The most distinctive feature of this site is a lysine in a strand of the target, a cupin domain-containing protein from the Bacteroidota/Chlorobiota group. Its positive charge invites acidic partners, while nearby leucine, valine, isoleucine and phenylalanine side chains offer greasy surface, and a glutamate and an aspartate add negative charge further along. The binder is an antibody Fv, with a heavy chain (HC) and a light chain (LC). Every structure and every binding outcome described here is computed, not measured, and may be mistaken.

Target sequence: MNTTISETKTPNLKVSKKGNTFKILEVTAETDALMPPHLSTNEAVVIVQEGDAVLEINGTTNHLTQNDVFVVPAATAHTLSIKSKFKAVVIMELDSQIEFVN

Starting design, HC then LC: VH: EVQLQQSGAELVKPGASVKLSCTSSGFDLTDYLAQWVKQRPEEGLEWIGRIDPDTRLTKYDPKFQGKATITVDTSSNTAYLQLNSLTSEDTALYYCTRYALLSFPPKEYWGQGTLVTVSA VL: DIQMTQSPASLSASVGETVTITCRASGNINNRLSWFQQKQGKSPQLLVYSARFLADGVPSRFSGSGSGTQYSLKINSLQPEDFGTYYCQHYDPLTRTFGGGTKLEIK

Predicted complex (target, then binder):
């Protein structure tokens, strides 16, 4: 019996650009959206274009805002909590995969 | 549902060329790379190369440079493998595959294979 | 230029047994390794990606492990549908290289 069904906002991800060795994902999200625990199998570069988010990784809280660049280590679980209307690009190897954990 | 339909078996003579096709349905072209893999019984699996149907960018294993050409027709969602200057070493089963660039969970689809027999 | 050495080339086992297949790379491949299963007369199917993550629909009795140059696929409690040929594959942005394969036969 379900006692609660909450509408969870999650960021939207899509492949925006591709090269022969890398892909660029576009991440967009509404305020209060949450990307639950996840990892990328290879390193990823996050570049914030608009808004604010909090990235938690290895017990560390990282506040990300416009023009910030963050390198996510390979295969390392993290969360992303959206604090204001958000847009970022994520650069990763073409073969990199995102796995949701927990 | 994603489906990959490969062209029928080929019987060809040494020195000739052949062009194999792989038509796919059930997904967005921009979301998947198209790849080709060779399988001989005694050699196992060999990756030939890939093409991004959206950008037309290609990569080939060095062993297949000059032997293989991978192309795509986006209007029919069909990938092609052309093999040139055929020899007995080219007798094999050839698979097309599609590899998702972003999926949850990761997705890779394989066709049923096309047998190419090179015989004098 | 990375070479993959897969062992054993063939293996006989009974239903219910646990087996391990190994793959050695000629240099560090940083977990850029997949495992594929190919049943007789069928195309290969992805089992494991990035050395340790199971593909969709793969039973938990399969597990991948390893790092650096040494990788393993373990199959616990073999089932009848697990018999076939297994391939490791190293991948990078430039190319992909399969191991020689391991044929798993029913004892």
């Amino acid at each position: 019996m379900n006692t609660t069904i909450s509408e969870t906002k999650t960021p939207n991800l899509k492949v925006s650009k591709k090269g022969n060795t890398f892909k660029i994902l576009e991440v967009t999200a509404e305020t209060d959206a949450l990307m639950p625990p996840h990892l990328s199998t290879n390193e990823a570069v996050v570049i914030v274009q608009e808004g604010d988010a909090v990235l938690e990784i290895n017990g560390t809280t990282n506040h990300l805002t416009q023009n910030d660049v963050f390198v996510v280590p390979a295969a390392t679980a993290h969360t992303l909590s959206i604090k204001s209307k958000f847009k970022a690009v994520v650069i990763m190897e073409l073969d990199s995969q995102i796995e949701f954990v927990n | 549902e994603v489906q990959l339909q490969q062209s029928g078996a080929e019987l060809v003579k040494p020195g000739a060329s052949v062009k194999l096709s792989c038509t796919s349905s059930g997904f967005d072209l921009t979301d998947y790379l198209a790849q080709w893999v060779k399988q001989r019984p005694e050699e196992g699996l060999e990756w030939i190369g890939r093409i991004d149907p959206d950008t037309r960018l290609t990569k080939y294993d060095p062993k297949f440079q000059g032997k293989a050409t991978i192309t795509v027709d986006t209007s029919s969602n069909t990938a092609y493998l052309q093999l040139n200057s055929l020899t007995s070493e080219d007798t094999a089963l050839y698979y097309c595959t599609r590899y998702a660039l972003l999926s949850f969970p990761p997705k890779e689809y394989w066709g049923q294979g096309t047998l190419v027999t090179v015989s004098a | 230029d990375i070479q993959m050495t897969q062992s054993p080339a063939s293996l006989s086992a009974s239903v219910g047994e646990t087996v391990t297949i190994t793959c050695r790379a000629s240099g560090n491949i940083n977990n850029r390794l997949s495992w594929f299963q190919q049943k007789q007369g069928k195309s290969p199917q992805l089992l494991v990606y990035s050395a340790r993550f199971l593909a969709d629909g793969v039973p938990s009795r399969f597990s991948g492990s390893g790092s650096g140059t040494q990788y393993s696929l373990k199959i616990n409690s073999l089932q009848p549908e697990d018999f076939g040929t297994y391939y490791c594959q190293h991948y990078d942005p430039l190319t992909r290289t399969f191991g020689g394969g391991t044929k798993l036969e029913i004892k």

Numbering runs sequentially along each chain as shown. The lysine is Lys18 of the target. In the starting model, HC Asp52 and Asp54 in CDR-H2 form salt bridges with it, and the backbone of HC Thr30 hydrogen-bonds to it. In CDR-H3, HC Leu102 lies against the target's Leu13, Lys14, Val15 and Leu25, and HC Phe104 against its Ile98 and Phe100. On the light chain, Arg32 pairs with the target's Glu93 and Arg96 with its Asp95. The starting design is the first incumbent, and each trial is compared with the incumbent of its moment.

The first trial takes up LC R32Y, in CDR-L1. In simulations of the complex with the target, the R32Y variant is predicted to bind less favorably than the incumbent. The original arginine forms a salt bridge with the target's Glu93. Tyrosine carries no positive charge to replace it, which probably accounts for the loss, although the new side chain is not placed reliably enough for its contacts to be read. The starting design remains the incumbent.

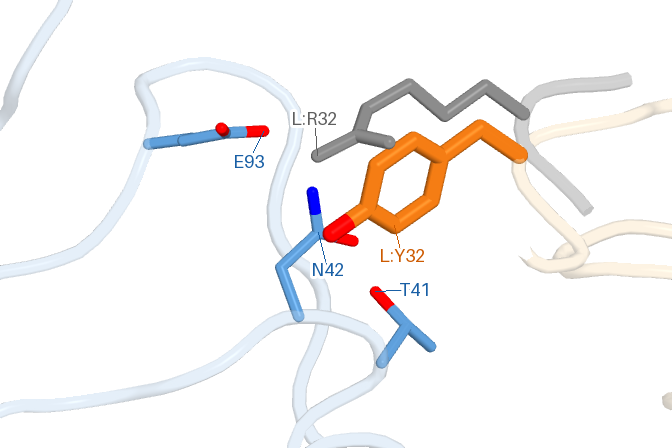
LC R32Y near the target's Thr41, Asn42 and Glu93, with the old side chain in gray, the new one in orange and the target's residues in blue. These views use one predicted model apiece and draw its polar contacts as dashes; the text counts only contacts that most of the models share.

The next trial evaluates HC A100V, in CDR-H3. This binder is predicted to bind more strongly than the incumbent, and it becomes the new incumbent. The reason is not obvious at the mutated position, where alanine and valine alike make only marginal contact with the target's Gln97. The visible change is elsewhere: HC Asp31, in CDR-H1, now lies against the target's Val15 and forms a salt bridge with Lys18. That added charge pairing may contribute, but the contacts do not show how residue 100 would bring it about.

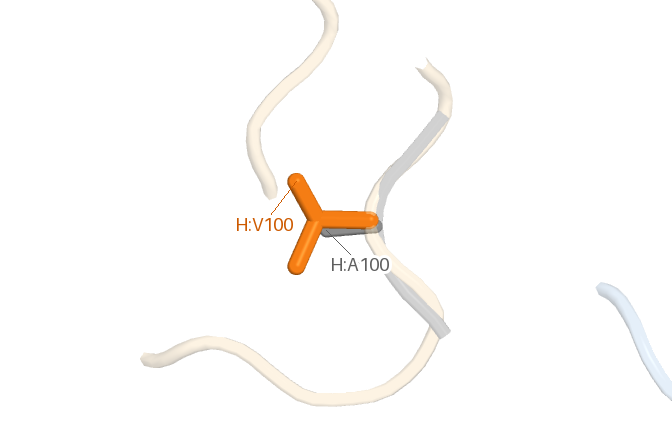
HC A100V in CDR-H3, where no target residue is close enough to be drawn.

Model output for HC T30K, in CDR-H1: impaired predicted binding to the target. In the incumbent, Thr30 has no lasting contact with the target. Lys30 gains a hydrogen bond from its backbone to the target's Lys18, but the neighboring HC Asp31 loses both its salt bridge with Lys18 and its contact with Val15. Placing a second positive charge near Lys18 is a likely handicap. The A100V design stays the incumbent.

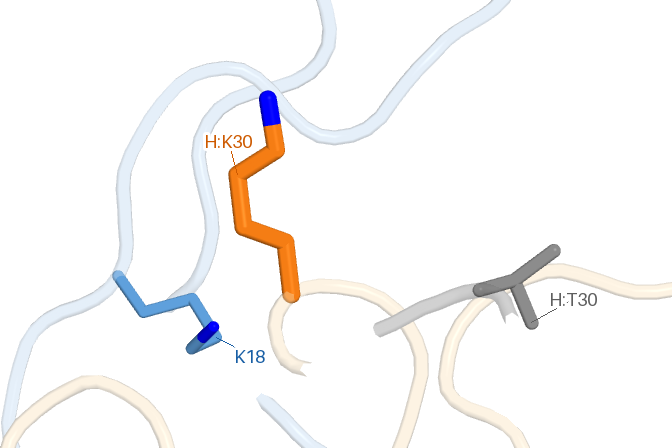
HC T30K beside the target's Lys18, with the old binder laid onto the new pose.

HC L101Q, in CDR-H3, is assessed next; the binder is predicted to underperform the incumbent by a wide margin. Leu101 rests against the target's Lys18 and Leu94, and its backbone hydrogen-bonds to Lys23. The model gives no dependable placement for Gln101, so its new contacts remain unknown. A polar side chain is a poorer match for Leu94 than leucine is, which may be part of the cause. The incumbent is unchanged.

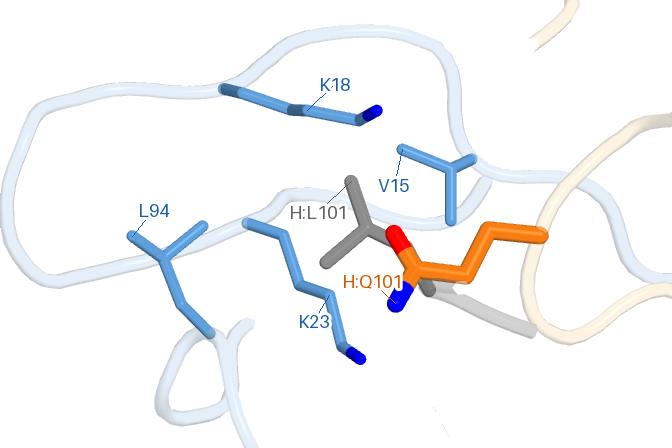
HC L101Q among the target's Val15, Lys18, Lys23 and Leu94.

A different change is made to the binder at the same position: HC L101E. The predicted outcome for binding is a steep decline. Glu101 does form a salt bridge with the target's Lys18, so the charges are well matched. However, the leucine's contact with Leu94 and its backbone hydrogen bond to Lys23 are gone, and the whole binder is modelled in a different pose. One new ionic pair apparently does not repay that disruption. The leucine is kept.

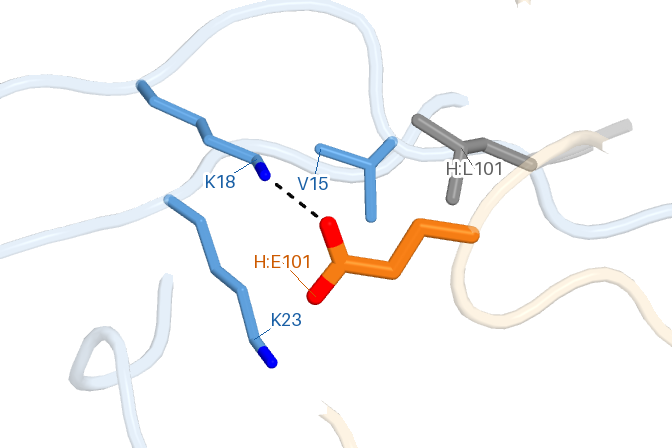
HC L101E near the target's Val15, Lys18 and Lys23, with the old binder laid onto the new pose.

With HC Y99T, also in CDR-H3, the overall complex seems much more loosely bound in the model. Tyr99 does several jobs in the incumbent: its side chain hydrogen-bonds to the backbone of the target's Asp95, lies against that residue and hydrogen-bonds to Gln97. Threonine is much smaller and lacks the aromatic ring, so it probably cannot fill the same role, though its modelled position is too uncertain to confirm this. The incumbent keeps Tyr99.

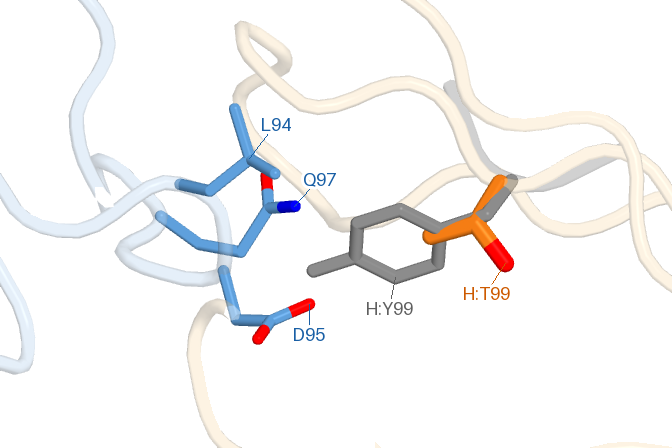
HC Y99T near the target's Leu94, Asp95 and Gln97, with the variant laid onto the earlier design's pose.

The following trial returns to HC residue 101 with L101H. In simulations of the complex with the target, this variant is predicted to bind far less favorably than the incumbent. The leucine's contacts are those already described, with Lys18, Leu94 and Lys23 of the target. Histidine is more polar and offers a poorer greasy surface, a plausible reason for the loss, but its own contacts cannot be read with confidence. The design is not carried forward.

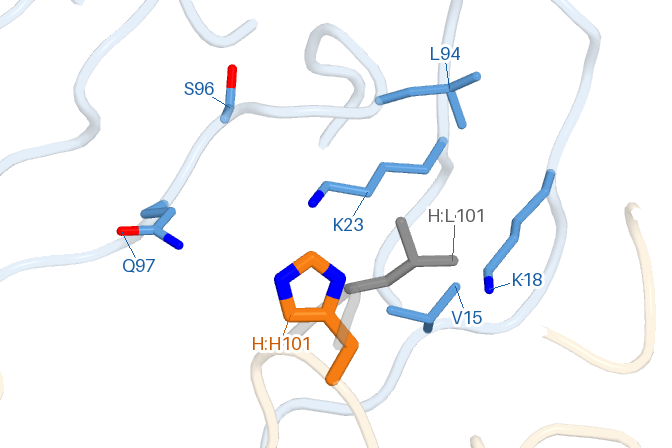
HC L101H among the target's Val15, Lys18, Lys23, Leu94, Ser96 and Gln97.

Now LC F53D, in CDR-L2, is evaluated. This binder is predicted to bind much more weakly than the incumbent. Phe53 covers the target's Leu39, Thr41 and Glu99. Aspartate gives up that broad aromatic contact and sets a negative charge close to the negative Glu99, a likely source of repulsion. The heavy chain also loses ground, as Asp31 drops its contacts with Val15 and Lys18, and Leu33 its contact with Leu94. The incumbent still carries Phe53.

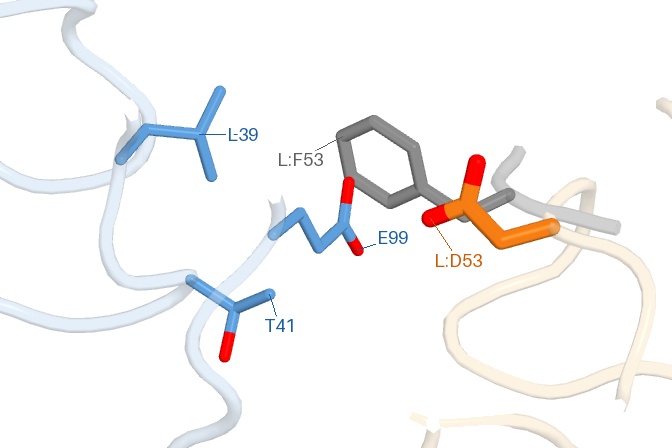
LC F53D facing the target's Leu39, Thr41 and Glu99.

Model output for HC L102M, in CDR-H3: severely impaired predicted binding to the target. Leu102 sits against the target's Leu13, Lys14, Val15 and Leu25. Methionine is also hydrophobic, so a simple loss of greasy character is an unlikely explanation. Its longer, unbranched shape may suit the surroundings less well, but no reliable placement is available to test that idea. Leu102 stays.

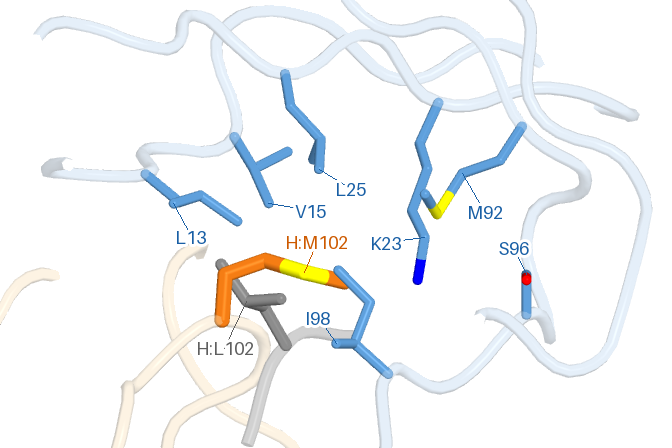
HC L102M among the target's Leu13, Val15, Lys23, Leu25, Met92, Ser96 and Ile98.

HC P106A, near the end of CDR-H3, is then assessed; the binder is predicted to outperform the incumbent, and it takes over that role. Proline and alanine both lie against the target's Gln97, so the direct contact survives the change. In addition, the backbone of HC Val100 gains a hydrogen bond to Gln97, while HC Leu33 loses its contact with Leu94. Alanine constrains the backbone less than proline, which may help the loop to settle, though this remains an inference.

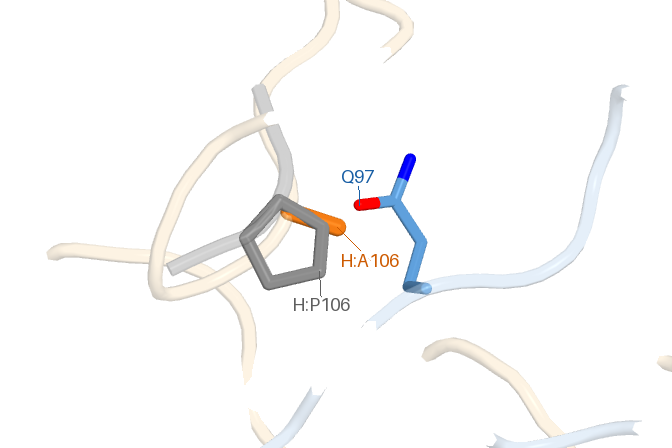
HC P106A beside the target's Gln97.

A change is made to the binder in CDR-H1: HC D31Y. The predicted outcome for binding is a marked decline from the new incumbent, which contains both A100V and P106A. Asp31 touches the target's Val15 and forms a salt bridge with Lys18. Tyr31 instead reaches Val15, Ser16 and Lys17, and its side chain hydrogen-bonds to the backbone of Ser16, but the binder shifts to a different pose. More contacts at this one residue do not rescue the design, and loss of the negative charge probably counts against it.

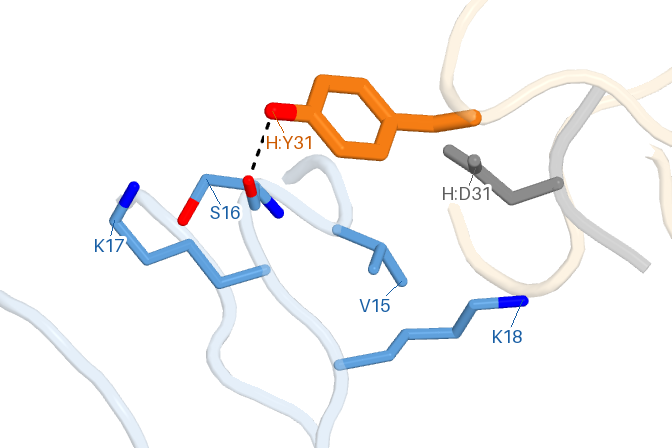
HC D31Y near the target's Val15, Ser16, Lys17 and Lys18.

With HC D31K at the same position, the overall complex seems more loosely bound in the model. Lysine reverses the charge opposite the target's Lys18, and like charges repel, so it is no surprise that the salt bridge disappears and residue 31 holds no lasting contact. The backbone of HC Thr30 picks up a hydrogen bond to Lys18, while HC Leu101 loses its contact with Leu94. Asp31 remains in the incumbent.

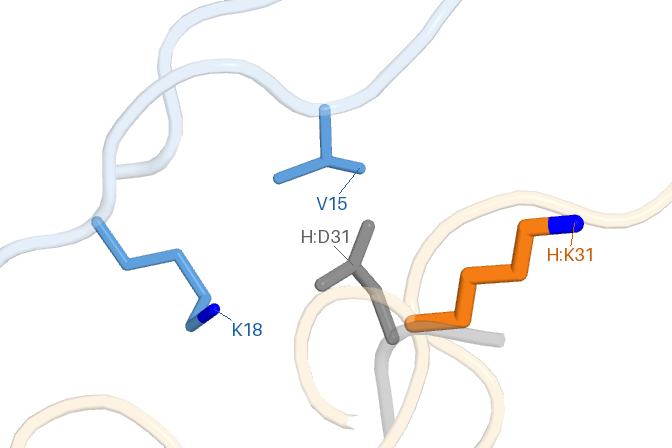
HC D31K facing the target's Val15 and Lys18.

HC P105D, in CDR-H3, comes next. In simulations of the complex with the target, the P105D variant is predicted to bind far less favorably than the incumbent. Pro105 itself only grazes the target's Glu99, and Asp105 has no lasting contact at all. A negative charge near Glu99 is a probable liability. Contacts also vanish around it: HC Asp31 with Val15, HC Asp54 packing against Lys18, and HC Ala106 with Gln97. Thr30's new backbone hydrogen bond to Lys18 does not compensate. Pro105 is retained.

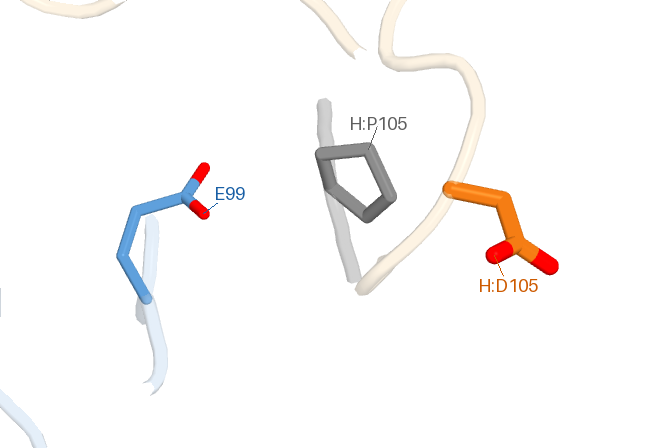
HC P105D near the target's Glu99.

HC L101Q is evaluated again, this time in the P106A background. This binder is predicted to bind much more weakly than the incumbent. Here the glutamine can be seen: it lies against the target's Lys18 and Lys23 and keeps the backbone hydrogen bond to Lys23, but it no longer touches Leu94. HC Asp31 loses Val15, and HC Asp54 loses its salt bridge with Lys18. Giving up greasy contact with Leu94 is a reasonable partial explanation. The incumbent stands.

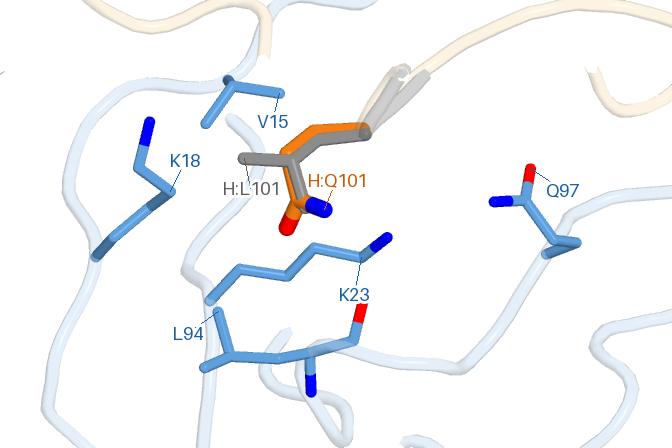
HC L101Q, in the newer background, among the target's Val15, Lys18, Lys23, Leu94 and Gln97.

Model output for HC L101E in the same background: badly impaired predicted binding to the target. Glu101 now forms salt bridges with both Lys18 and Lys23, yet the pose differs again and leucine's contact with Leu94 is missing. As before, favorable charge pairing at this position seems unable to stand in for the hydrophobic side chain. Leu101 is kept.

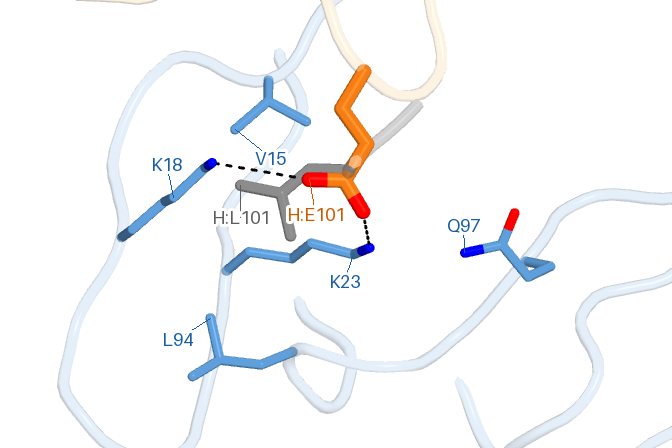
HC L101E, in the newer background, among the target's Val15, Lys18, Lys23, Leu94 and Gln97.

LC R32E is the next mutation assessed; the binder is predicted to underperform the incumbent by a large margin. Arg32 pairs with the target's Glu93, whereas Glu32 carries the same charge as that residue and makes only slight contact with Thr41 and Glu99. Replacing attraction with likely repulsion fits the result. The arginine stays in place.

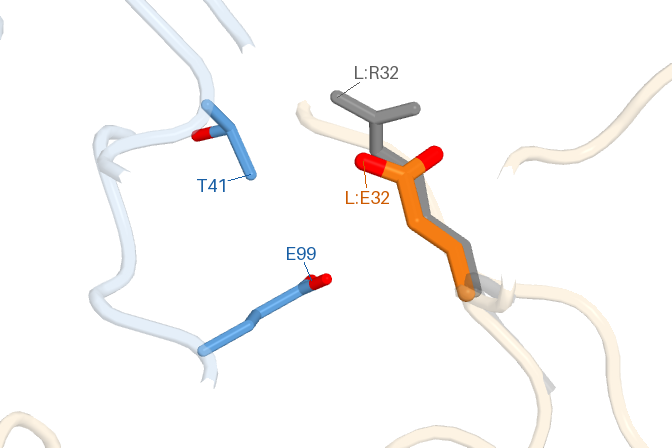
LC R32E near the target's Thr41 and Glu99, with the old binder laid onto the new pose.

A change is made to the binder in CDR-L3: LC P93S. The predicted outcome for binding is a decline. Proline and serine both lie against the target's Thr21, so the local contact does not explain the difference. Farther away, HC Thr30 gains a backbone hydrogen bond to Lys18 and HC Asp31 loses its contact with Val15. Serine's greater flexibility might matter, but the contacts leave the cause open. Pro93 is retained.

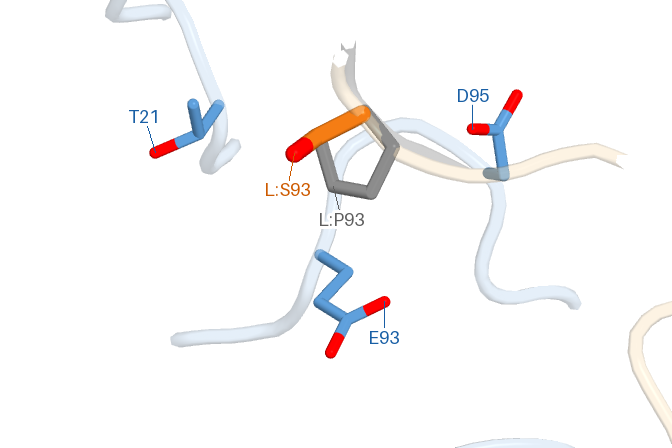
LC P93S near the target's Thr21, Glu93 and Asp95.

With LC Y91S, also in CDR-L3, the overall complex seems more loosely bound in the model. Tyr91 lies against the target's Asp95; Ser91, small and without an aromatic ring, scarcely reaches it, which probably explains the loss. LC Leu94 gains contact with Thr21, apparently not enough to compensate. The incumbent is unchanged.

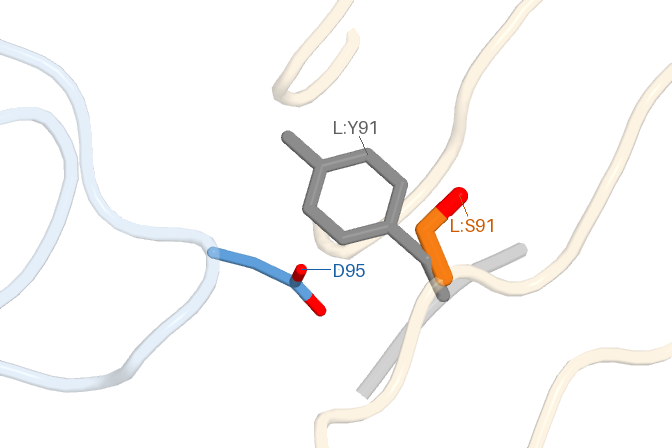
LC Y91S beside the target's Asp95.

The best design overall is therefore the starting Fv with two HC mutations, A100V and P106A. It is predicted to bind far better than the starting design, with only moderate confidence in its modelled interface.

Final design, HC then LC: VH: EVQLQQSGAELVKPGASVKLSCTSSGFDLTDYLAQWVKQRPEEGLEWIGRIDPDTRLTKYDPKFQGKATITVDTSSNTAYLQLNSLTSEDTALYYCTRYVLLSFPAKEYWGQGTLVTVSA VL: DIQMTQSPASLSASVGETVTITCRASGNINNRLSWFQQKQGKSPQLLVYSARFLADGVPSRFSGSGSGTQYSLKINSLQPEDFGTYYCQHYDPLTRTFGGGTKLEIK

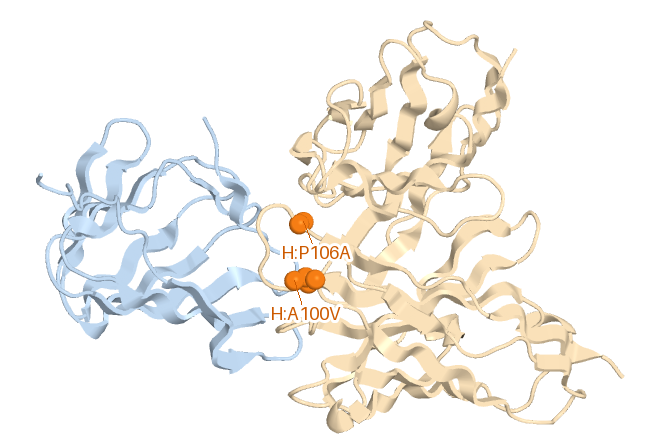
The whole final complex, with the target in pale blue, the binder in pale orange and the side chains that differ from the start as orange spheres.

Taken together, the predictions favor a binder that meets this target with negative charge at Lys18, hydrophobic side chains in the middle of CDR-H3 and positive charge at the acidic residues. Around Lys18, HC Asp31, Asp52 and Asp54 supply the negative charge. Only Asp31 is tested directly, and both tyrosine and lysine are predicted to be worse there; a lysine at HC 30 fares poorly too.

That preference for acid does not extend to HC 101. Glutamine, glutamate and histidine all rank far below leucine, even when glutamate forms salt bridges, so this position appears to need a greasy side chain. HC 102 also favors leucine, and the poor showing of methionine suggests that shape may matter there as well as hydrophobicity. HC Tyr99 appears valuable for combining an aromatic surface with hydrogen bonding, and threonine is a poor substitute.

On the light chain, the predictions favor arginine at 32 opposite Glu93, and an aromatic residue at 53 and 91, at least over the aspartate and serine tried there. Proline is preferred to serine at 93, for reasons the contacts leave unclear. Arg96, paired with Asp95, fits the same charge logic but is untested. New negative charge near Glu99 is best avoided, as LC F53D and HC P105D both suggest.

Finally, small changes in CDR-H3 can matter without a large change in direct contact. Valine at HC 100 and alanine at HC 106 are both favored in the model, but the contacts only hint at why, and whether the final design binds in reality remains unknown.